The target is the phosphotransferase system phosphocarrier protein HPr, from Bacillota.

Target sequence: MVAKKVMLNNREGLHVRPAGLFSNEMQKFLSDVWVCHKEAAVSGKSIMNLIAAGIQCGDEVEIRCSGPDEEEALSRAVELIESGLGEAGGGRV

Starting minibinder sequence: SSLFDQAIRATRRGEFERAADLFIEFLKYDQSPRYIARFLKLFVERASDDGADVARRVDRAVFAAAQ

Modelled complex:
């Protein structure tokens, strides 16, 4: 298992569009992908659970990946979040 | 709106199939991220163990709305 903390910088949080992009990309990996926020861990492959987690702009999350491609999955997950999940302005701080 | 309020009420009552039907109908009119998040937060909390098929229907509908 590998893990890394990353900050979400999307102005409207992990809403429908960025959650859809994230979950679709994570489904391409064999590894389990968990998004940990506060006391909850949700599957990074489920758009419904990602939205329900209530992750807002400025929130720090921990991404945990476990499986045969865990390092690649983690790297991609962090890259997606830091780049802004397809939204203009990206994840620049 | 009335559909959204009915979906929330159905979720509170544990009527998860009805809640899903109402919410999926609501999505035809309004795909506001705030309303989607409000419903899903409650639905996931209440239906955690009981509605695997219903949860998949809702997940697919939200994914389609995200396209």

All structures and binding outcomes described here are computational predictions, not measurements.

## Trial 1: Asp59Val

The binder mutation Asp59Val ranks far lower than the starting design, which remains the running best. Asp59, on binder helix 4, hydrogen-bonds to the target's Ser46 and Met48 backbone, and also rests against Met48. Valine's side chain cannot form such bonds, and the variant has no reliably predicted binding position, suggesting that the aspartate helps anchor the binder.

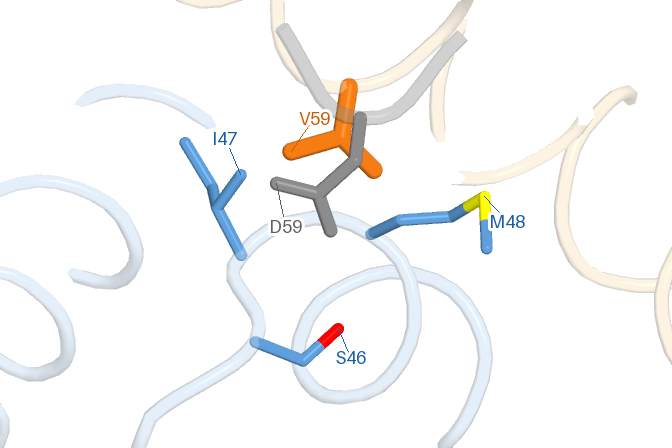
Asp59Val overlaid on the earlier design's pose, with the old side chain gray, the new one orange, and target residues Ser46, Ile47 and Met48 blue. These views use one predicted model apiece and draw its polar contacts as dashes; the text goes by what most predictions agree on, which may be fewer bonds.

## Trial 2: Leu40Ala

Leu40Ala, on binder helix 3, ranks far higher and becomes the running best. Alanine keeps leucine's contacts with the target's Met48 and Ile51. Elsewhere in the binder, Phe39 and Val62 now reach Met48, and Asp59 gains a hydrogen bond to the backbone of target Ile47. In this setting, the smaller side chain may let the surrounding residues settle closer to HPr.

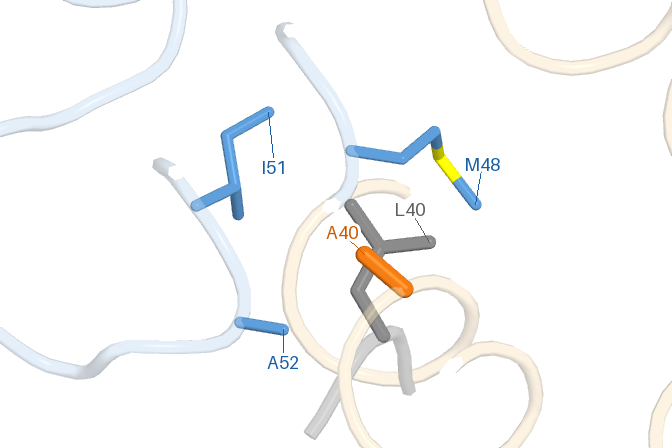
Leu40Ala beside target residues Met48, Ile51 and Ala52.

## Trial 3: Ile36Leu

Ile36Leu is predicted to be harmful and is dropped. Either side chain lies against the target's Val16 from helix 3, and binder Ala40 even gains contact with target Ala52. The two isomers differ in where they branch, so shape may matter, but the contacts do not explain the decline.

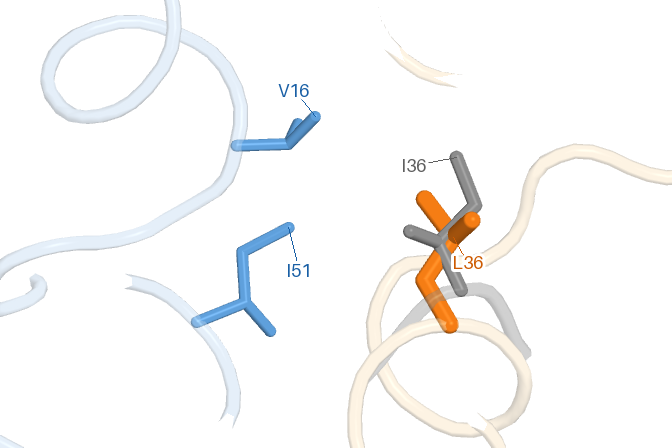
Ile36Leu with Val16 and Ile51 of the target.

## Trial 4: Ala40Leu/Phe63Leu

Together, Ala40Leu/Phe63Leu are predicted to be harmless, ranking about level with the running best, which stays unchanged. Leu40 touches the target's Met48 and Ile51, while binder Phe39 and Val62 lose their contacts with Met48. On helix 4, Leu63 keeps phenylalanine's contacts with target Gly20 and Asn24 and adds Ile47. Since restoring Leu40 alone would undo a large gain, Leu63 appears to compensate, at least when position 40 is leucine.

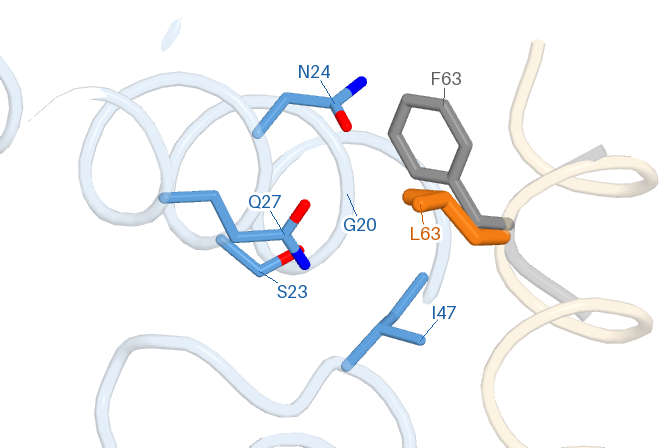
Phe63Leu among target residues including Gly20, Asn24 and Ile47.

## Trial 5: Ile36Arg/Phe63Pro

With Ile36Arg/Phe63Pro, the design ranks far lower. It cannot be placed on HPr with confidence, whereas Ile36 in the running best meets target Val16 and Phe63 meets target Gly20 and Asn24. Arginine brings charge to a hydrophobic contact, and proline lacks the backbone hydrogen that helps hold a helix together. Either could be responsible.

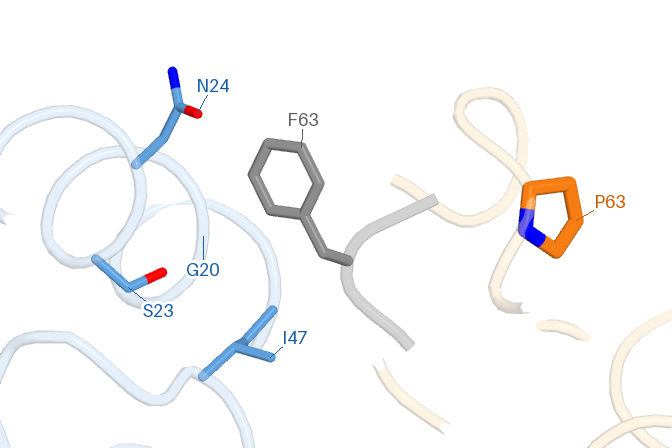
Phe63Pro superimposed on the earlier design's pose, near target Gly20, Asn24 and Ile47.

## Trial 6: Phe43Met

Phe43Met is predicted to be very harmful. This helix 3 position contacts the target's Met48 both before and after the mutation, so a lost partner is not the explanation. A broad, rigid aromatic ring may support the flexible target methionine better than another methionine can.

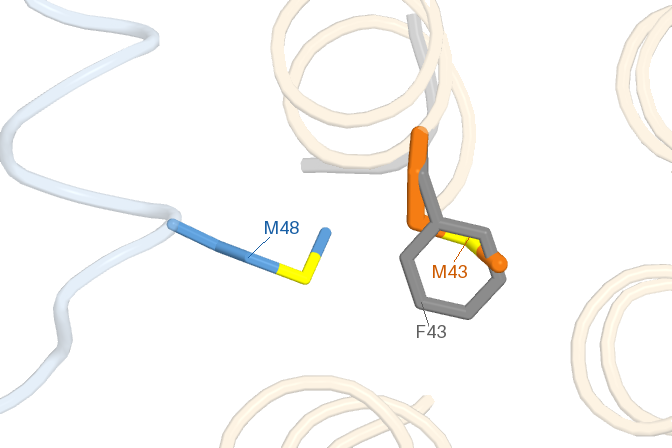
Phe43Met next to the target's Met48.

## Trial 7: Asp59His

Asp59His ranks far below the running best. Aspartate here hydrogen-bonds to the target's Ser46 and to the backbone of Ile47 and Met48, while histidine yields no dependable model of the complex. A compact carboxylate is well suited to accepting hydrogen bonds where a helix begins, and a larger, mostly neutral ring probably cannot copy that arrangement.

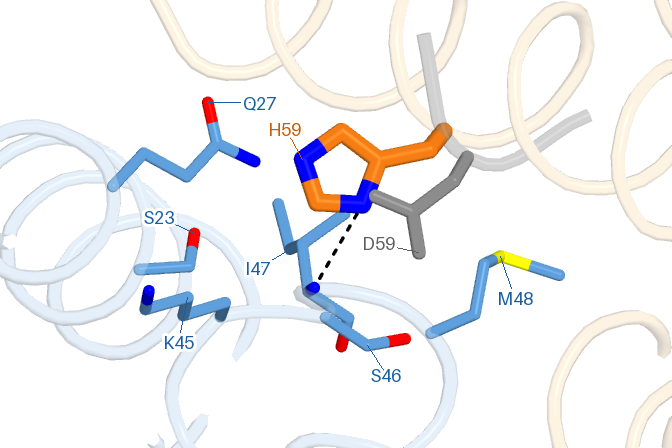
Asp59His with target residues including Ser46, Ile47 and Met48.

## Trial 8: Ala40Tyr

The prediction for Ala40Tyr is that it does substantial harm. Alanine fits against the target's Met48 and Ile51, but with tyrosine the binding arrangement becomes uncertain. The likely difficulty is that a large, rigid ring cannot fit where a methyl group already reaches the target.

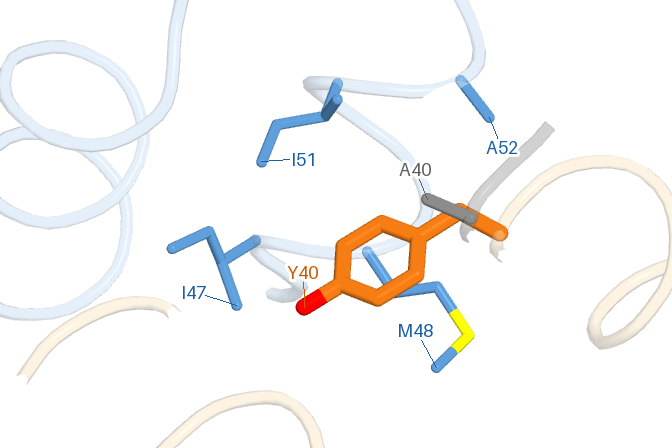
Ala40Tyr and target residues Ile47, Met48, Ile51 and Ala52.

## Trial 9: Lys41Trp/Val44Met

The helix 3 pair Lys41Trp/Val44Met ranks much lower. Lys41 leans on the target's Ala52, which tryptophan only grazes, while Met44 retains valine's contacts with target Met48 and Ala52. The added hydrophobic bulk thus finds no new partner, although the penalty cannot be assigned to either mutation alone.

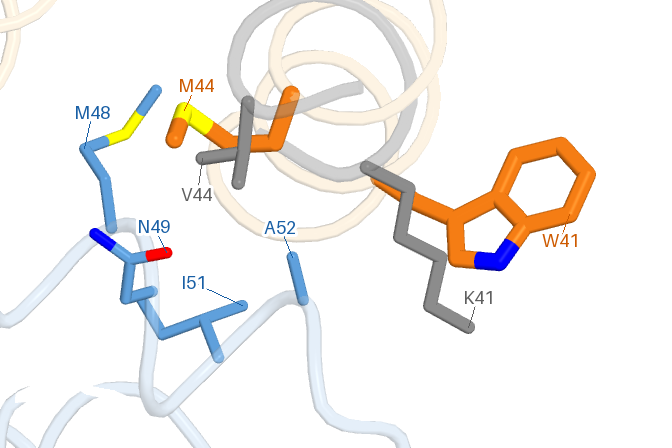
Lys41Trp/Val44Met near Met48, Asn49, Ile51 and Ala52 of the target.

## Trial 10: Asp59Asn

Asp59Asn ranks lower, so aspartate stays. Asparagine touches the target's Ile47 and Met48 and keeps the hydrogen bond to the Met48 backbone, but loses those to Ser46 and the Ile47 backbone. It is nearly the same size as aspartate, with no charge and with a hydrogen bond donor replacing an acceptor. That partial resemblance may be why it costs less than valine or histidine, while still falling short of the carboxylate.

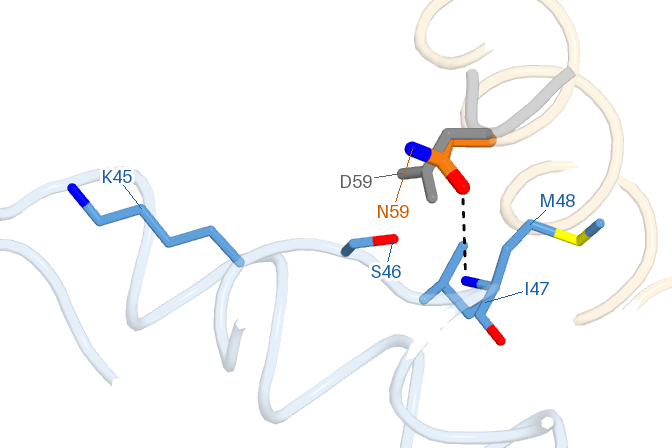
Asp59Asn alongside target Lys45, Ser46, Ile47 and Met48.

## Trial 11: Val44Gln/Asp59Lys

Val44Gln/Asp59Lys is predicted to be strongly harmful, and no trustworthy bound structure emerges. Glutamine puts a polar group where valine meets the target's Met48 and Ala52. Lysine reverses the charge of the residue that bonds to target Ser46 and the adjoining backbone. Earlier results at position 59 make lysine a likely culprit, without clearing glutamine.

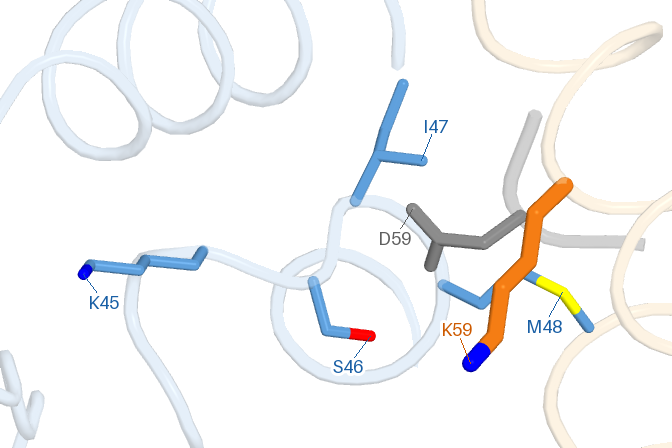
Asp59Lys with the target stretch from Lys45 to Met48.

## Trial 12: Val58Leu/Ala65Val

Val58Leu/Ala65Val, on helix 4, is predicted to be helpful, and both mutations join Leu40Ala in the running best. Leu58 contacts the target's Met48 as valine did, perhaps more snugly given its longer reach. Val65 just brushes target Val16, where alanine had no consistent contact with HPr. Neither mutation can be credited separately. The gain comes even though binder Asp59 loses its hydrogen bond to the backbone of target Ile47.

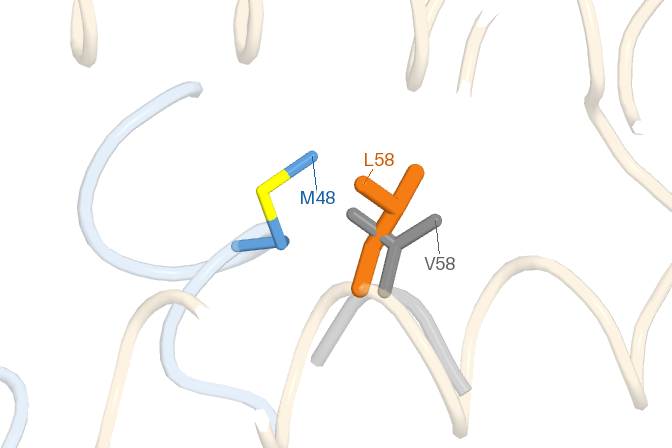
Val58Leu beside Met48 of the target.

## Trial 13: Ala37Trp/Phe39Ile

Ala37Trp/Phe39Ile ranks far lower than the new running best. On helix 3, Trp37 turns a glancing contact with the target's Ile51 into a full one, but Ile39 scarcely reaches target Met48, against which phenylalanine rested. Binder Phe43 also loses Met48, and Asp59 trades packing against target Ile47 for a hydrogen bond to its backbone. Looser packing around Met48 may outweigh whatever the tryptophan adds.

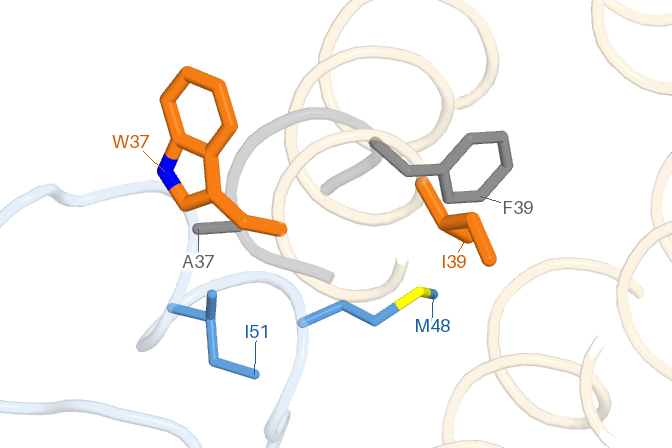
Ala37Trp/Phe39Ile with target residues Met48 and Ile51.

## Trial 14: Ala40Met/Phe63Tyr

Introducing Ala40Met/Phe63Tyr sends the design much lower in the ranking. Met40 still touches the target's Met48 and Ile51, but binder Phe39 loses Met48, as it did with leucine at position 40. Tyr63 keeps contact with target Asn24 and hydrogen-bonds to it, while giving up Gly20, and binder Pro33 gains target Val16. Crowding at position 40 or a shifted ring at 63 could be the cost, and the new hydrogen bond does not rescue the pair.

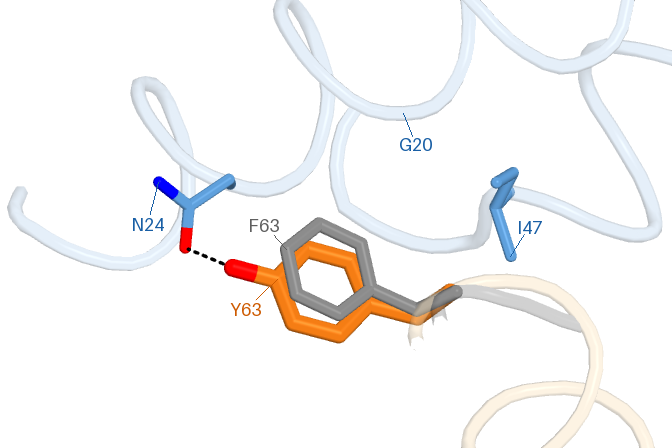
Phe63Tyr near the target's Gly20, Asn24 and Ile47.

## Trial 15: Phe39Ser/Val44Arg

Phe39Ser/Val44Arg is predicted to be highly harmful, leaving the binder's placement unresolved. Both original residues contact the target's Met48, and Val44 also meets its Ala52. A small polar serine and a long charged arginine are each plausibly poor partners for this nonpolar patch.

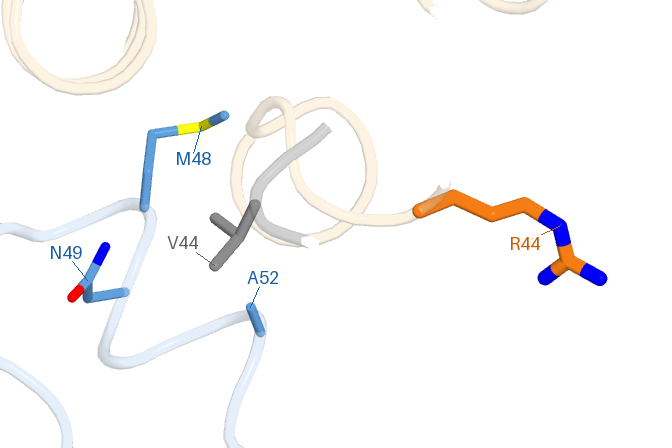
Val44Arg laid over the earlier design's pose, with target Met48, Asn49 and Ala52.

## Trial 16: Ile36Val/Ala40Gly

The variant Ile36Val/Ala40Gly ranks far lower. Val36 keeps the target's Val16 and adds Ile51, but Gly40 only skims target Met48 and Ala52, where alanine sat against Met48 and Ile51. Binder Phe43 loses Met48, while Val44 gains target Asn49. Glycine removes the methyl group and tends to destabilize helices, so position 40 may have a minimum useful size, though Val36 could share the blame.

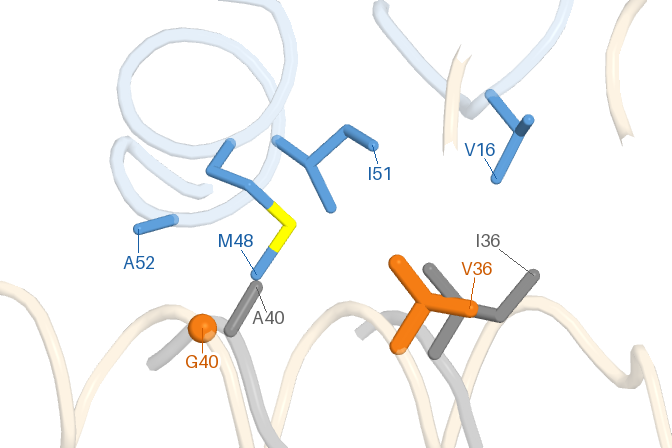
Ile36Val/Ala40Gly with target Val16, Met48, Ile51 and Ala52.

## Trial 17: Ala40Ser/Val44Trp

Ala40Ser/Val44Trp falls far below the running best. Both positions still touch the target's Met48, but their other target partners change: position 40 moves from Ile51 to Ala52, and position 44 from Ala52 to Asn49. Binder Asp59 also stops packing against Met48. The pattern suggests a shifted fit, which the bulky tryptophan, the polar serine or both could cause.

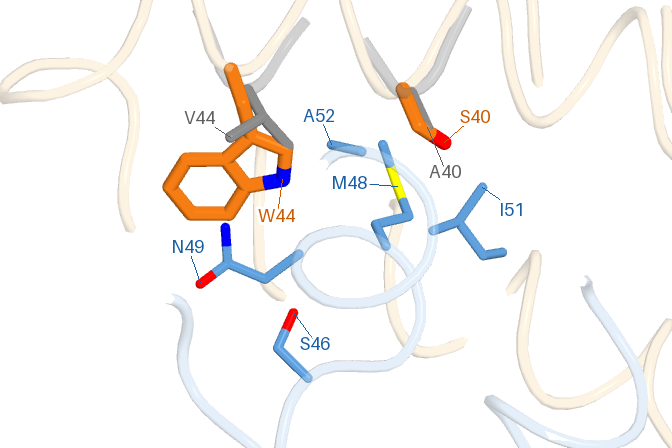
Ala40Ser/Val44Trp among target residues including Met48, Asn49, Ile51 and Ala52.

## Trial 18: Phe43Ser/Ala66Ile

Phe43Ser/Ala66Ile ranks lower and is not kept. Serine gives up phenylalanine's contact with the target's Met48 and finds no lasting replacement. On helix 4, Ile66 meets target Gly20 and Ile47 instead of Val16. Binder Pro33 and Val44 gain target Val16 and Asn49, respectively, and Asp59 regains its bond to the Ile47 backbone. These additions may partly offset losing the ring, since Phe43Met alone carried a larger penalty, but Ile66 is not tested by itself.

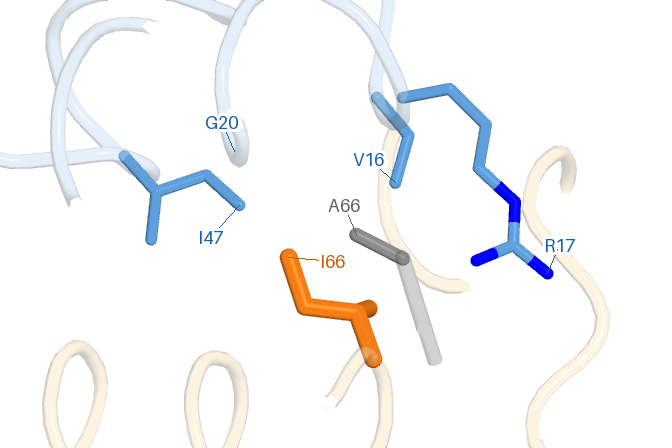
Ala66Ile beside target Val16, Arg17, Gly20 and Ile47.

## Trial 19: Ile36Phe/Val62Leu

Ile36Phe/Val62Leu is predicted to be very harmful. Phe36 keeps the target's Val16 and adds Ile51, while Leu62 retains valine's contacts with target Ile47 and Met48. Binder Pro33 reaches target His15, Val44 reaches target Asn49, and Asp59 bonds to the Ile47 backbone. However, binder Phe63 loses target Gly20, and Ala66 loses Val16. The larger side chains may push the end of helix 4 away from HPr.

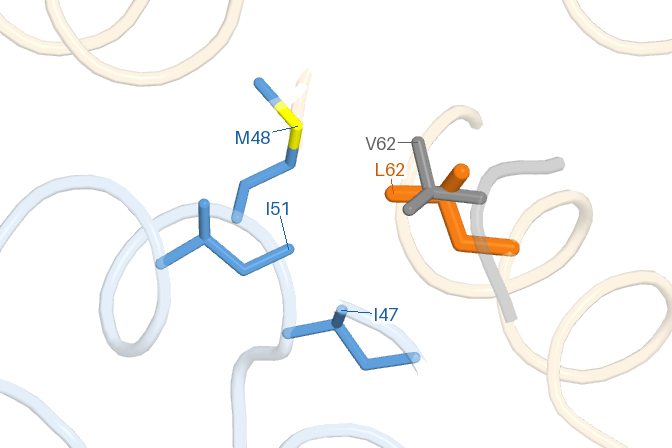
Val62Leu with the target's Ile47, Met48 and Ile51.

## The resulting design

The overall best is the design from trial 12, carrying Leu40Ala/Val58Leu/Ala65Val. It ranks far higher than the starting design, and its interface is predicted with confidence.

Final sequence: SSLFDQAIRATRRGEFERAADLFIEFLKYDQSPRYIARFAKLFVERASDDGADVARRLDRAVFAVAQ

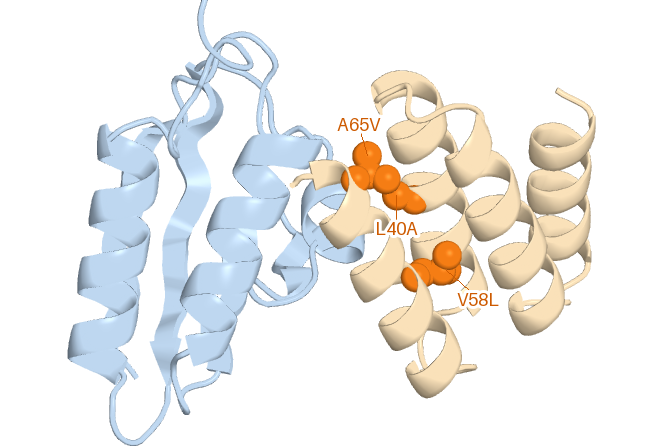
The whole final complex, with the target pale blue, the binder pale orange and the side chains that differ from the start shown as orange spheres.

## What HPr wants from a binder

The predictions favor a close hydrophobic fit around the target's Met48, supplied by binder Phe39, Ala40, Phe43 and Val44 on helix 3 and Leu58 and Val62 on helix 4. Single mutations support a small alanine at position 40 and an aromatic ring at 43, although leucine at 40 is tolerated alongside Leu63. Support for Phe39, Val44, Val62, Leu58 and Val65 comes only from paired mutations and is less certain.

Next to this patch, the predictions favor aspartate at binder position 59, hydrogen-bonded to the target's Ser46 and Met48 backbone. Every replacement tried ranks lower, even asparagine. Binder Ile36 and Ala66 cover target Val16, with isoleucine preferred to leucine at 36, and Phe63 provides a hydrophobic face for target Gly20 and Asn24.

The changes to avoid are removing the carboxylate at 59, removing the ring at 43 and placing a large ring at 40. Paired mutations also argue against charged, polar or oversized side chains in the hydrophobic patch, and against glycine or proline at helical contact positions. Extra contacts often accompany a lower rank here, so the predictions favor preserving the fit around the target's Met48 over simply touching more of HPr.